Engineer: The target is a TIGR04540 family protein from Clostridiaceae: MRAVYRNPKELATCLKDIVDAHDDDLISYEKMEDRIMKLVEANKEAIYKEKNMSVKISNILGNKREEIINKVVQSKMKPEA

The starting antibody Fv, numbered sequentially along each chain, is: VH: DVQLQESGPSLVKPSQTLSLTCSVTGDSVGDDYWSWIRKFPGNRLEYMGYVGLFGLAEYNPSLKSRISITRDTSKNQYYLDLNSVTTEDTATYYCANFPLEYWGQGTLVTVSA VL: DIVLTQSPATLSVTPGNSVSLSCRASQSISNSLHWYQQKSHESPRLLIKFASESVSGIPSRFSGSGSGTDFTLSINSVETEDFGMYFCQQDNTLLDTFGGGTKLEIK

Co-folded model of the target and the binder:
Amino acid sequence: MRAVYRNPKELATCLKDIVDAHDDDLISYEKMEDRIMKLVEANKEAIYKEKNMSVKISNILGNKREEIINKVVQSKMKPEA
Amino acid sequence: DVQLQESGPSLVKPSQTLSLTCSVTGDSVGDDYWSWIRKFPGNRLEYMGYVGLFGLAEYNPSLKSRISITRDTSKNQYYLDLNSVTTEDTATYYCANFPLEYWGQGTLVTVSA
Amino acid sequence: DIVLTQSPATLSVTPGNSVSLSCRASQSISNSLHWYQQKSHESPRLLIKFASESVSGIPSRFSGSGSGTDFTLSINSVETEDFGMYFCQQDNTLLDTFGGGTKLEIK
Repeated sequence: MRAVYRNPKELATCLKDIVDAHDDDLISYEKMEDRIMKLVEANKEAIYKEKNMSVKISNILGNKREEIINKVVQSKMKPEA
Repeated sequence: DVQLQESGPSLVKPSQTLSLTCSVTGDSVGDDYWSWIRKFPGNRLEYMGYVGLFGLAEYNPSLKSRISITRDTSKNQYYLDLNSVTTEDTATYYCANFPLEYWGQGTLVTVSA
Repeated sequence: DIVLTQSPATLSVTPGNSVSLSCRASQSISNSLHWYQQKSHESPRLLIKFASESVSGIPSRFSGSGSGTDFTLSINSVETEDFGMYFCQQDNTLLDTFGGGTKLEIK
């Protein structure tokens, strides 16, 4: 897995496959979280516009995967005081 | 400087399995996503599917589970297997990266008795 | 499935004139439309990505416009080397689809 994916379809598909790998019991939930956070931190402006996921990435992921990814990001990213 | 090259038989008999190899240089097959596309006589292009991370693949529903796309990261290759071919599967087959920016030269596969 | 409809099927042009090729999507694909040229016995060559973004090594006479469902490839002052097939392709969905193509031929 590369750290940065400049093509939005590749980035979205990488996120999709990480979620699907967990659903297929190929990786643990904790491994899924770590890989999602690595991609989000390295590609944040491509994935999120402010608080909302990019429409193109959301369309490729679908509602269920988007929800999972948003929950992981919310649980791992805290506001700084 | 990503280069892709298709290889495999140019003639396959009906009901057999069409098996092609794409050899990749300039990139690691295990780090990216890789596609198969075919062009029928009459210039119609069809996206067949891809393989990517964890060996996960997605296929064009029109191929009705006849298709398998797999990879071997130690050989830096990925593969197309299309089962139960008919003359309608006669086409030029291309491997390409996922954004379809780098394409192989294409290989004509004729399905004929 | 997203259907891409290209028109016209064939376009005859005298070199030096300008042309426009149309691609229409059956539903909105935002800017996720890409244009390819394919000459006889060659692989497709990417001309324009994301509806209007230039590609390195492609002559500036090629340009793209449009968004949503209606897209245009423009070729300003066609050269003899430009004759061949032109395809649009969308990647707004997980599996790509292609238009039926426009053949650009000498008038």

Analyst: Every structure and binding outcome here is predicted from a modelled interface, not measured.

Engineer: Is heavy-chain Pro99 to Gly worth pursuing for binding?

Analyst: Not for binding, which is predicted to stay about the same. This CDR-H3 proline rests against target Asn7 and Glu10, whereas glycine only grazes Glu10. Heavy-chain Leu56 gains contact with target Asp20, perhaps compensating. The starting design remains the reference.

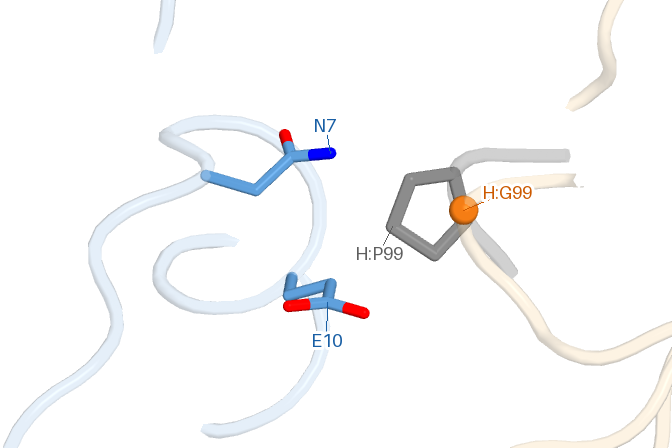
Heavy-chain Pro99 to Gly beside target Asn7 and Glu10, with the old side chain gray, the new orange and target residues blue. These views use one predicted model apiece and draw its polar contacts as dashes; the discussion ignores those that don't recur across predictions.

Engineer: Is heavy-chain Asp31 to Trp with light-chain Ser32 to Asp a downgrade?

Analyst: Yes, a large predicted downgrade. Asp31 in CDR-H1 hydrogen-bonds to target Met1 and Tyr5, and Ser32 in CDR-L1 to target Lys56. The variant has no reliable placement on the target, and either substitution could be responsible.

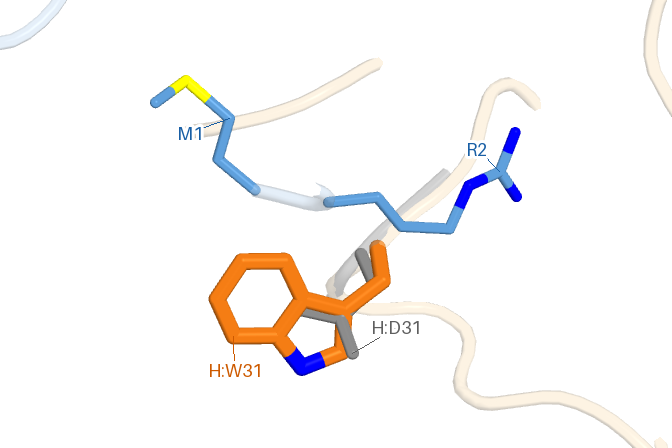
Heavy-chain Asp31 to Trp, overlaid on the reference pose, near target Met1 and Arg2.

Engineer: Does light-chain Ser32 to Asn with light-chain Asp91 to Ser bind worse than the reference?

Analyst: Yes, far worse in the prediction, with no dependable binding mode. Asp91 in CDR-L3 lies against target Lys9 and forms a salt bridge with Lys56. Removing that charge while altering Ser32 may leave Lys56 poorly held.

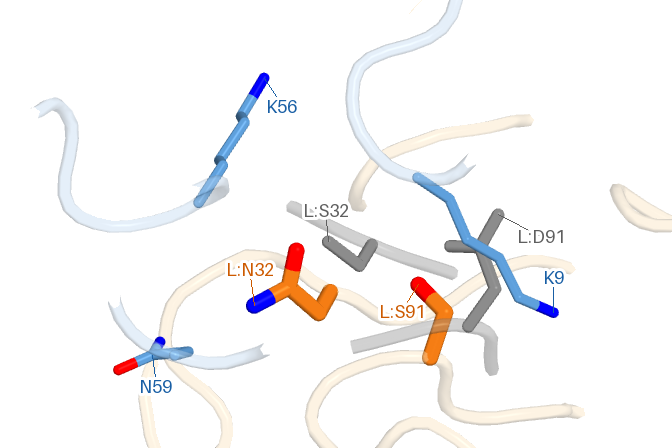
Light-chain Ser32 to Asn and Asp91 to Ser near target Lys9, Lys56 and Asn59.

Engineer: Characterise the effect of heavy-chain Asp32 to Trp with light-chain Asn92 to Met.

Analyst: Favourable: predicted binding improves. In CDR-H1, Asp32 pairs with target Arg2 but sits near the like-charged Glu10. Tryptophan trades both interactions for packing against Arg2, Tyr5 and Glu10. In CDR-L3, Asn92 hardly reaches the target, while methionine lies along Lys56 and its backbone bonds to Asn59. Either could drive the gain, and the pair becomes the reference.

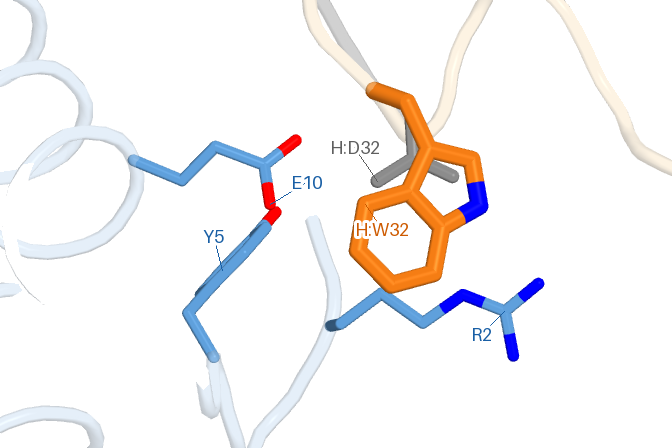
Heavy-chain Asp32 to Trp beside target Arg2, Tyr5 and Glu10.

Engineer: If the binder carried heavy-chain Phe54 to Ile, would binding get stronger?

Analyst: No, it is expected to weaken. This CDR-H2 ring covers target Asp17, Ile18, Ala21 and Arg35. Isoleucine merely brushes Ala21 and Leu26, suggesting that hydrophobicity without the ring's reach is insufficient.

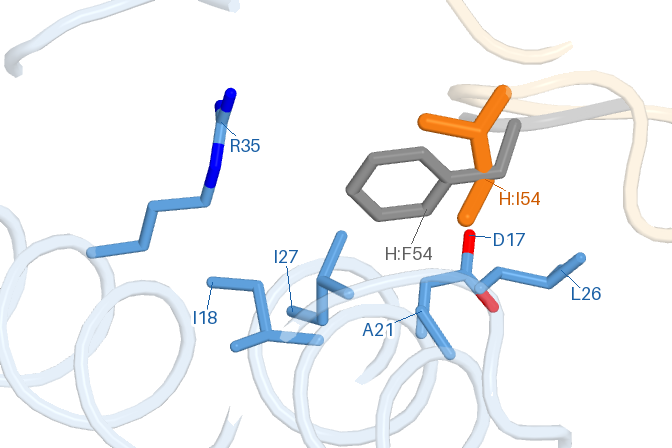
Heavy-chain Phe54 to Ile among target Asp17, Ile18, Ala21, Leu26, Ile27 and Arg35.

Engineer: Is light-chain Ser32 to Lys enhancing, neutral or detrimental?

Analyst: Strongly detrimental to predicted affinity, leaving no credible pose. Lysine could repel serine's partner, target Lys56. But the designs with Asp or Asn here also fare badly, albeit with other substitutions, so limited room may matter as well.

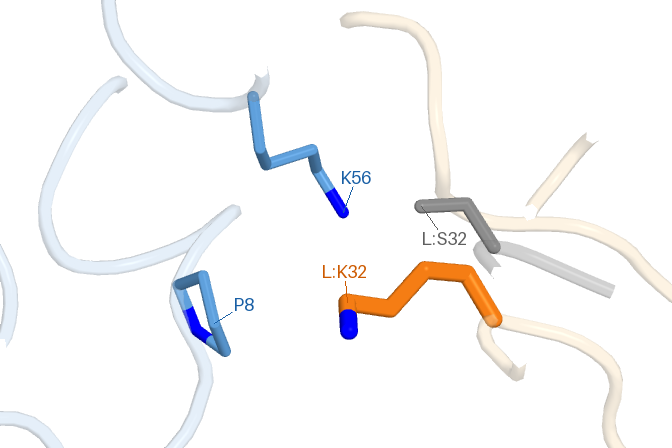
Light-chain Ser32 to Lys near target Pro8 and Lys56.

Engineer: Is light-chain Asp91 to Glu worth pursuing?

Analyst: Not for binding; the prediction is essentially unchanged. Glutamate preserves the contact with target Lys9 and the Lys56 salt bridge. It adds a hydrogen bond to Asn7, while light-chain Met92 loses its bond to Asn59. Either acid seems to serve, and Asp91 stays.

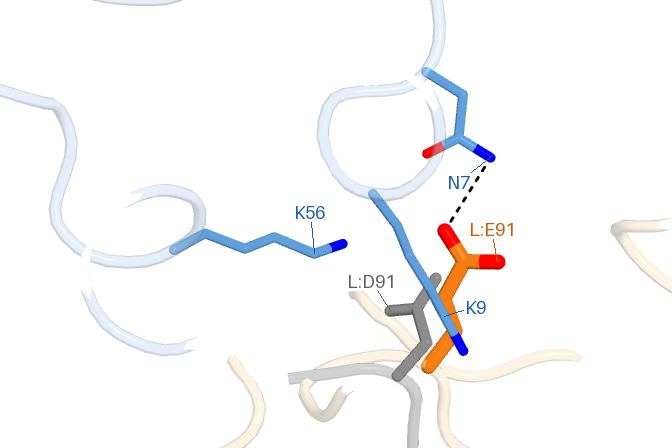
Light-chain Asp91 to Glu beside target Asn7, Lys9 and Lys56.

Engineer: Is heavy-chain Pro99 to Gly a downgrade from the current reference?

Analyst: Yes, this time it is a predicted downgrade. Glycine again gives up proline's snug fit against target Asn7 and Glu10. No compensating contact appears, which may explain the difference from the earlier design.

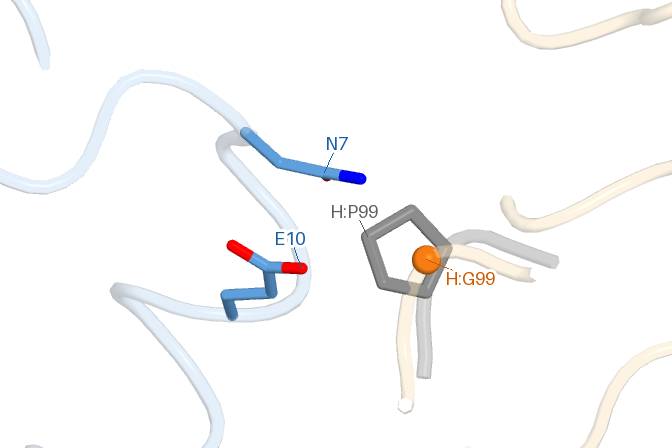
Heavy-chain Pro99 to Gly near target Asn7 and Glu10.

Engineer: Does heavy-chain Leu56 to Pro with light-chain Met92 to Phe bind worse?

Analyst: Yes, worse as modelled. Proline in CDR-H2 loses leucine's contact with target Asp17. Phenylalanine keeps the backbone bond to target Asn59, but leans on that residue instead of Lys56. Both losses could contribute.

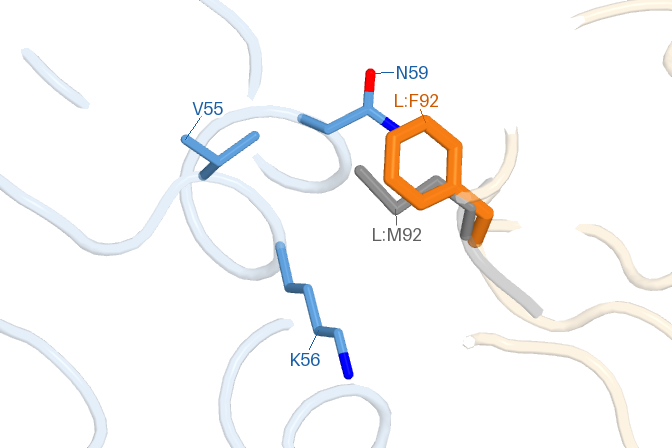
Light-chain Met92 to Phe beside target Val55, Lys56 and Asn59.

Engineer: How would you characterise light-chain Leu95 to Asp?

Analyst: Unfavourable: predicted binding suffers. This CDR-L3 leucine only skims target Lys9, and aspartate finds no lasting partner. The bond from light-chain Met92 to target Asn59 also disappears, so leucine may support the loop's shape.

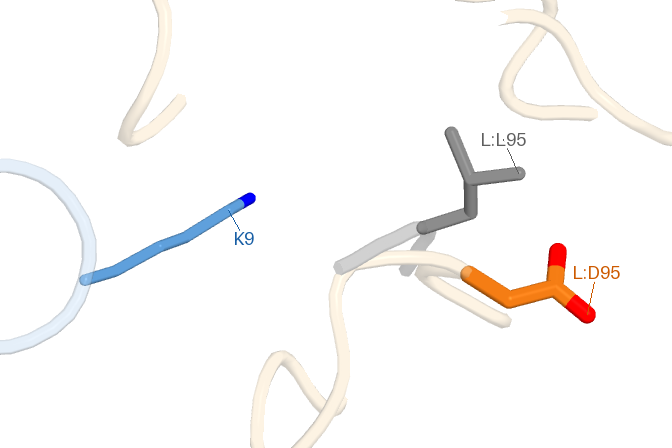
Light-chain Leu95 to Asp near target Lys9.

Engineer: Would heavy-chain Gly52 to Tyr with heavy-chain Phe98 to Glu strengthen binding?

Analyst: No, it is predicted to weaken sharply, with no trustworthy pose. Gly52 in CDR-H2 just reaches target Asp17, and tyrosine may not fit. Phe98 in CDR-H3 sits against target Lys9, Glu10 and Thr13, where glutamate could bury a charge beside another acid. Their effects cannot be separated.

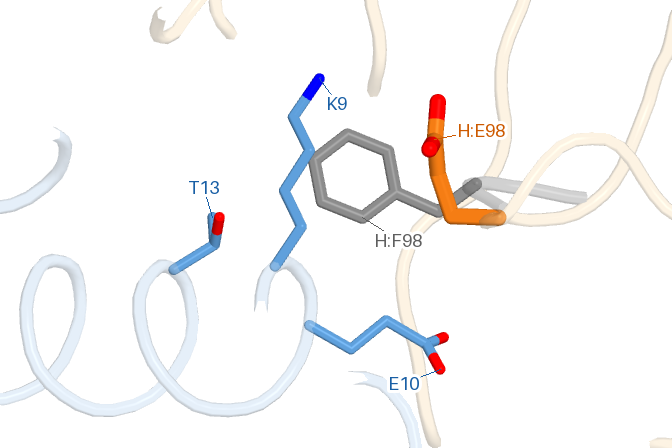
Heavy-chain Phe98 to Glu, overlaid on the reference pose, near target Lys9, Glu10 and Thr13.

Engineer: How do you classify heavy-chain Pro99 to Leu with light-chain Asp91 to Leu?

Analyst: Detrimental to predicted affinity. Leu99 retains contact with target Asn7 and Glu10, but Leu91 forfeits the Lys56 salt bridge and scarcely meets Lys9. Light-chain Ser32 and Met92 also lose their hydrogen bonds. The missing acid is a likely cause, though it is not isolated.

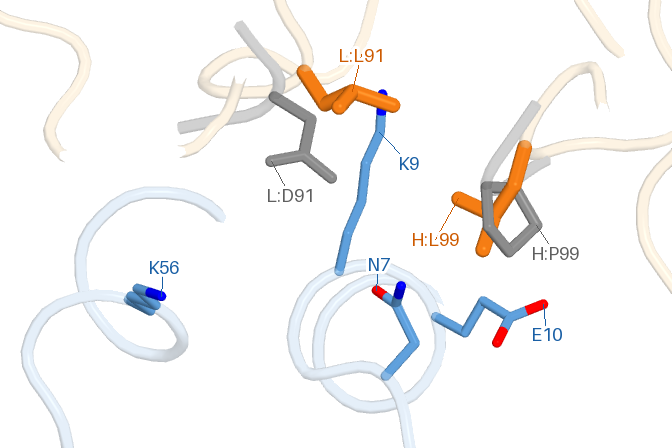
Heavy-chain Pro99 to Leu and light-chain Asp91 to Leu near target Asn7, Lys9, Glu10 and Lys56.

Engineer: Is light-chain Leu94 to Tyr worth pursuing?

Analyst: No, it is predicted to bind far worse. Tyrosine keeps leucine's contact with target Lys16 and reaches Ile60. However, the CDR-L3 backbone loses its bonds from positions 93 and 94 to target Lys9, and from Met92 to Asn59. The ring probably displaces the loop.

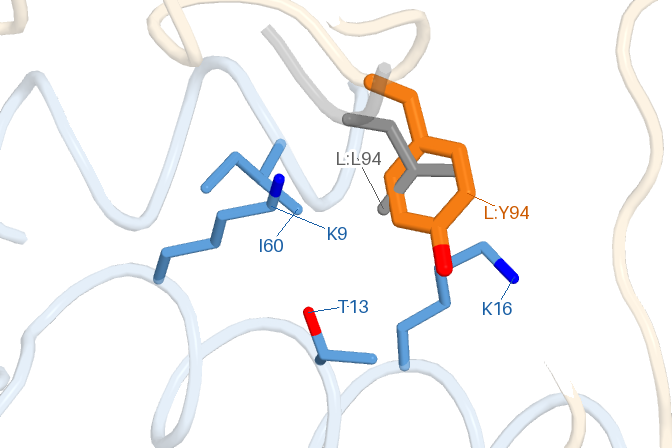
Light-chain Leu94 to Tyr among target Lys9, Thr13, Lys16 and Ile60.

Engineer: Should heavy-chain Phe98 to Leu with light-chain Ser30 to Asp be considered a downgrade?

Analyst: No, a predicted upgrade, and the new reference. Leucine covers target Lys9, Glu10 and Thr13 as phenylalanine does. In CDR-L1, Asp30 grazes target Val55, where serine has no stable contact. Heavy-chain Tyr50 gains a hydrogen bond to target Lys16, while Tyr33 loses packing against Asp17. These modest shifts do not reveal which substitution helps.

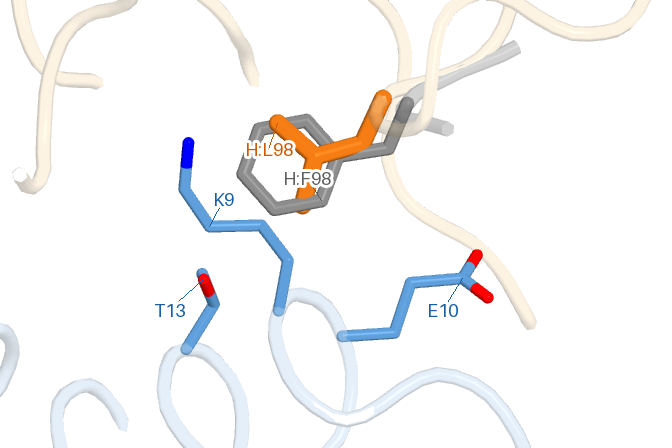
Heavy-chain Phe98 to Leu beside target Lys9, Glu10 and Thr13.

Engineer: Is heavy-chain Pro99 to Asp with light-chain Leu94 to Glu worse at binding?

Analyst: Yes, much worse in the model. Asp99 hydrogen-bonds to target Asn7 but puts negative charge near Glu10. Glu94 gains a salt bridge with target Lys16, yet CDR-L3 loses the same backbone bonds as with tyrosine. Either cost could outweigh the new interactions.

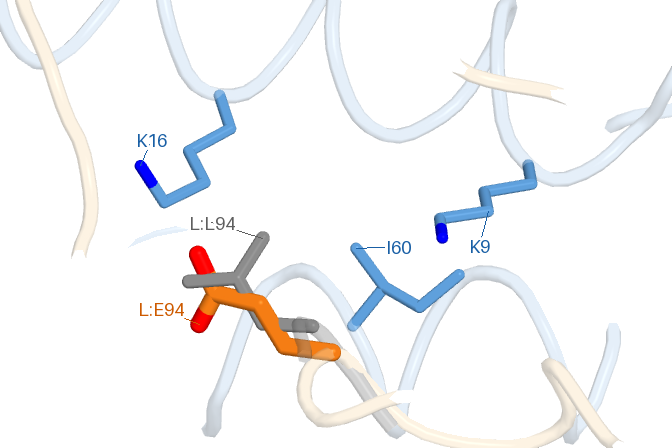
Light-chain Leu94 to Glu near target Lys9, Lys16 and Ile60.

Engineer: Characterise the effect of heavy-chain Tyr33 to Leu.

Analyst: Favourable: computed binding improves, making this the reference. In CDR-H1, leucine keeps tyrosine's contacts with target Thr13 and Cys14 and adds Glu10. Heavy-chain Tyr50 now bonds to target Asp17 and Leu53 meets Cys14, although Trp32 loses Tyr5 and Glu10. The smaller side chain may let CDR-H2 settle against the helix.

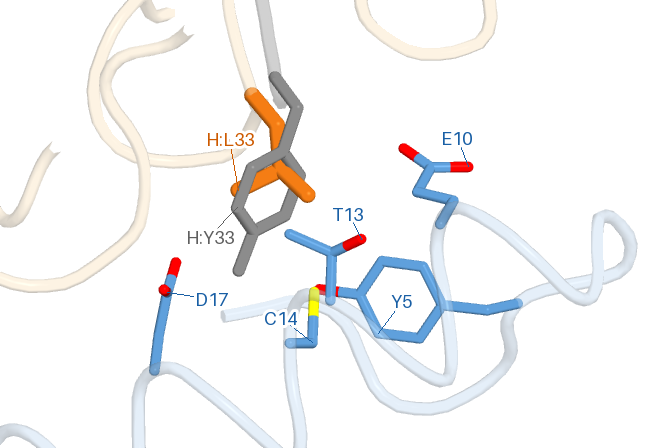
Heavy-chain Tyr33 to Leu among target Tyr5, Glu10, Thr13, Cys14 and Asp17.

Engineer: Would light-chain Phe50 to Tyr make binding stronger?

Analyst: No, predicted binding stays about the same. The CDR-L2 ring still rests on target Pro8, and tyrosine adds a hydrogen bond to Asn7. Heavy-chain Phe54 loses packing against Asp17, as does light-chain Ser32 against Lys56, possibly offsetting it. Phe50 stays.

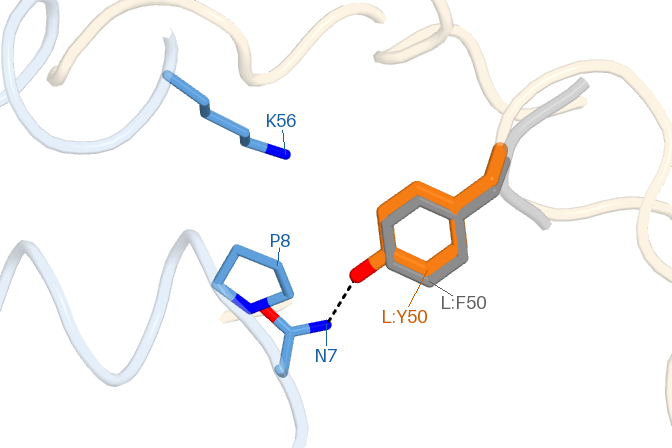
Light-chain Phe50 to Tyr near target Asn7, Pro8 and Lys56.

Engineer: Which design is best overall?

Analyst: The one with heavy-chain Trp32, Leu33 and Leu98 and light-chain Asp30 and Met92, predicted to bind far better than the start: VH: DVQLQESGPSLVKPSQTLSLTCSVTGDSVGDWLWSWIRKFPGNRLEYMGYVGLFGLAEYNPSLKSRISITRDTSKNQYYLDLNSVTTEDTATYYCANLPLEYWGQGTLVTVSA VL: DIVLTQSPATLSVTPGNSVSLSCRASQSIDNSLHWYQQKSHESPRLLIKFASESVSGIPSRFSGSGSGTDFTLSINSVETEDFGMYFCQQDMTLLDTFGGGTKLEIK

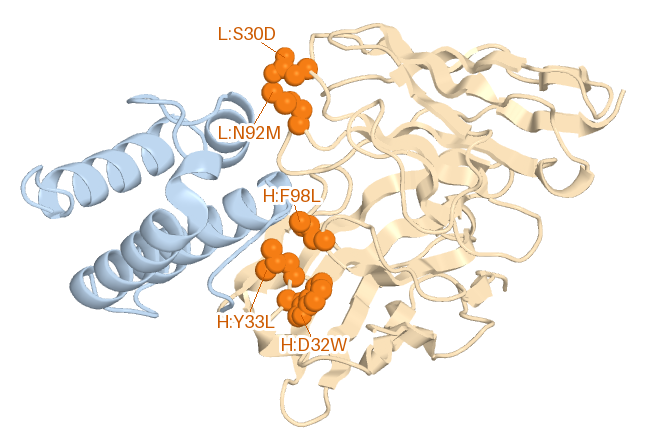
The final complex, with the target pale blue, the binder pale orange and side chains that differ from the start as orange spheres.

Engineer: What does this target want from a binder?

Analyst: The predictions favour nonpolar packing along the target helix running through Glu10, Thr13 and Cys14. On the heavy chain, that means leucine at 33, leucine or phenylalanine at 98, proline at 99 and an aromatic ring at 54, beside target Ile18 and Ala21. Heavy-chain Trp32 covers target Arg2, while Tyr50 and Glu58 supply polar partners for Lys16.

On the light chain, they favour a small serine at 32 and an acid at 91 for target Lys56, with Met92 alongside and Asp96 paired with Lys9. Leucines at 94 and 95 appear to keep the CDR-L3 backbone bonded to the target.

They argue against enlarging light-chain Ser32, shrinking heavy-chain Phe54, or gaining a side-chain contact at the expense of CDR-L3's backbone bonds. Acids near target Glu10 also look risky, though that evidence comes only from paired substitutions.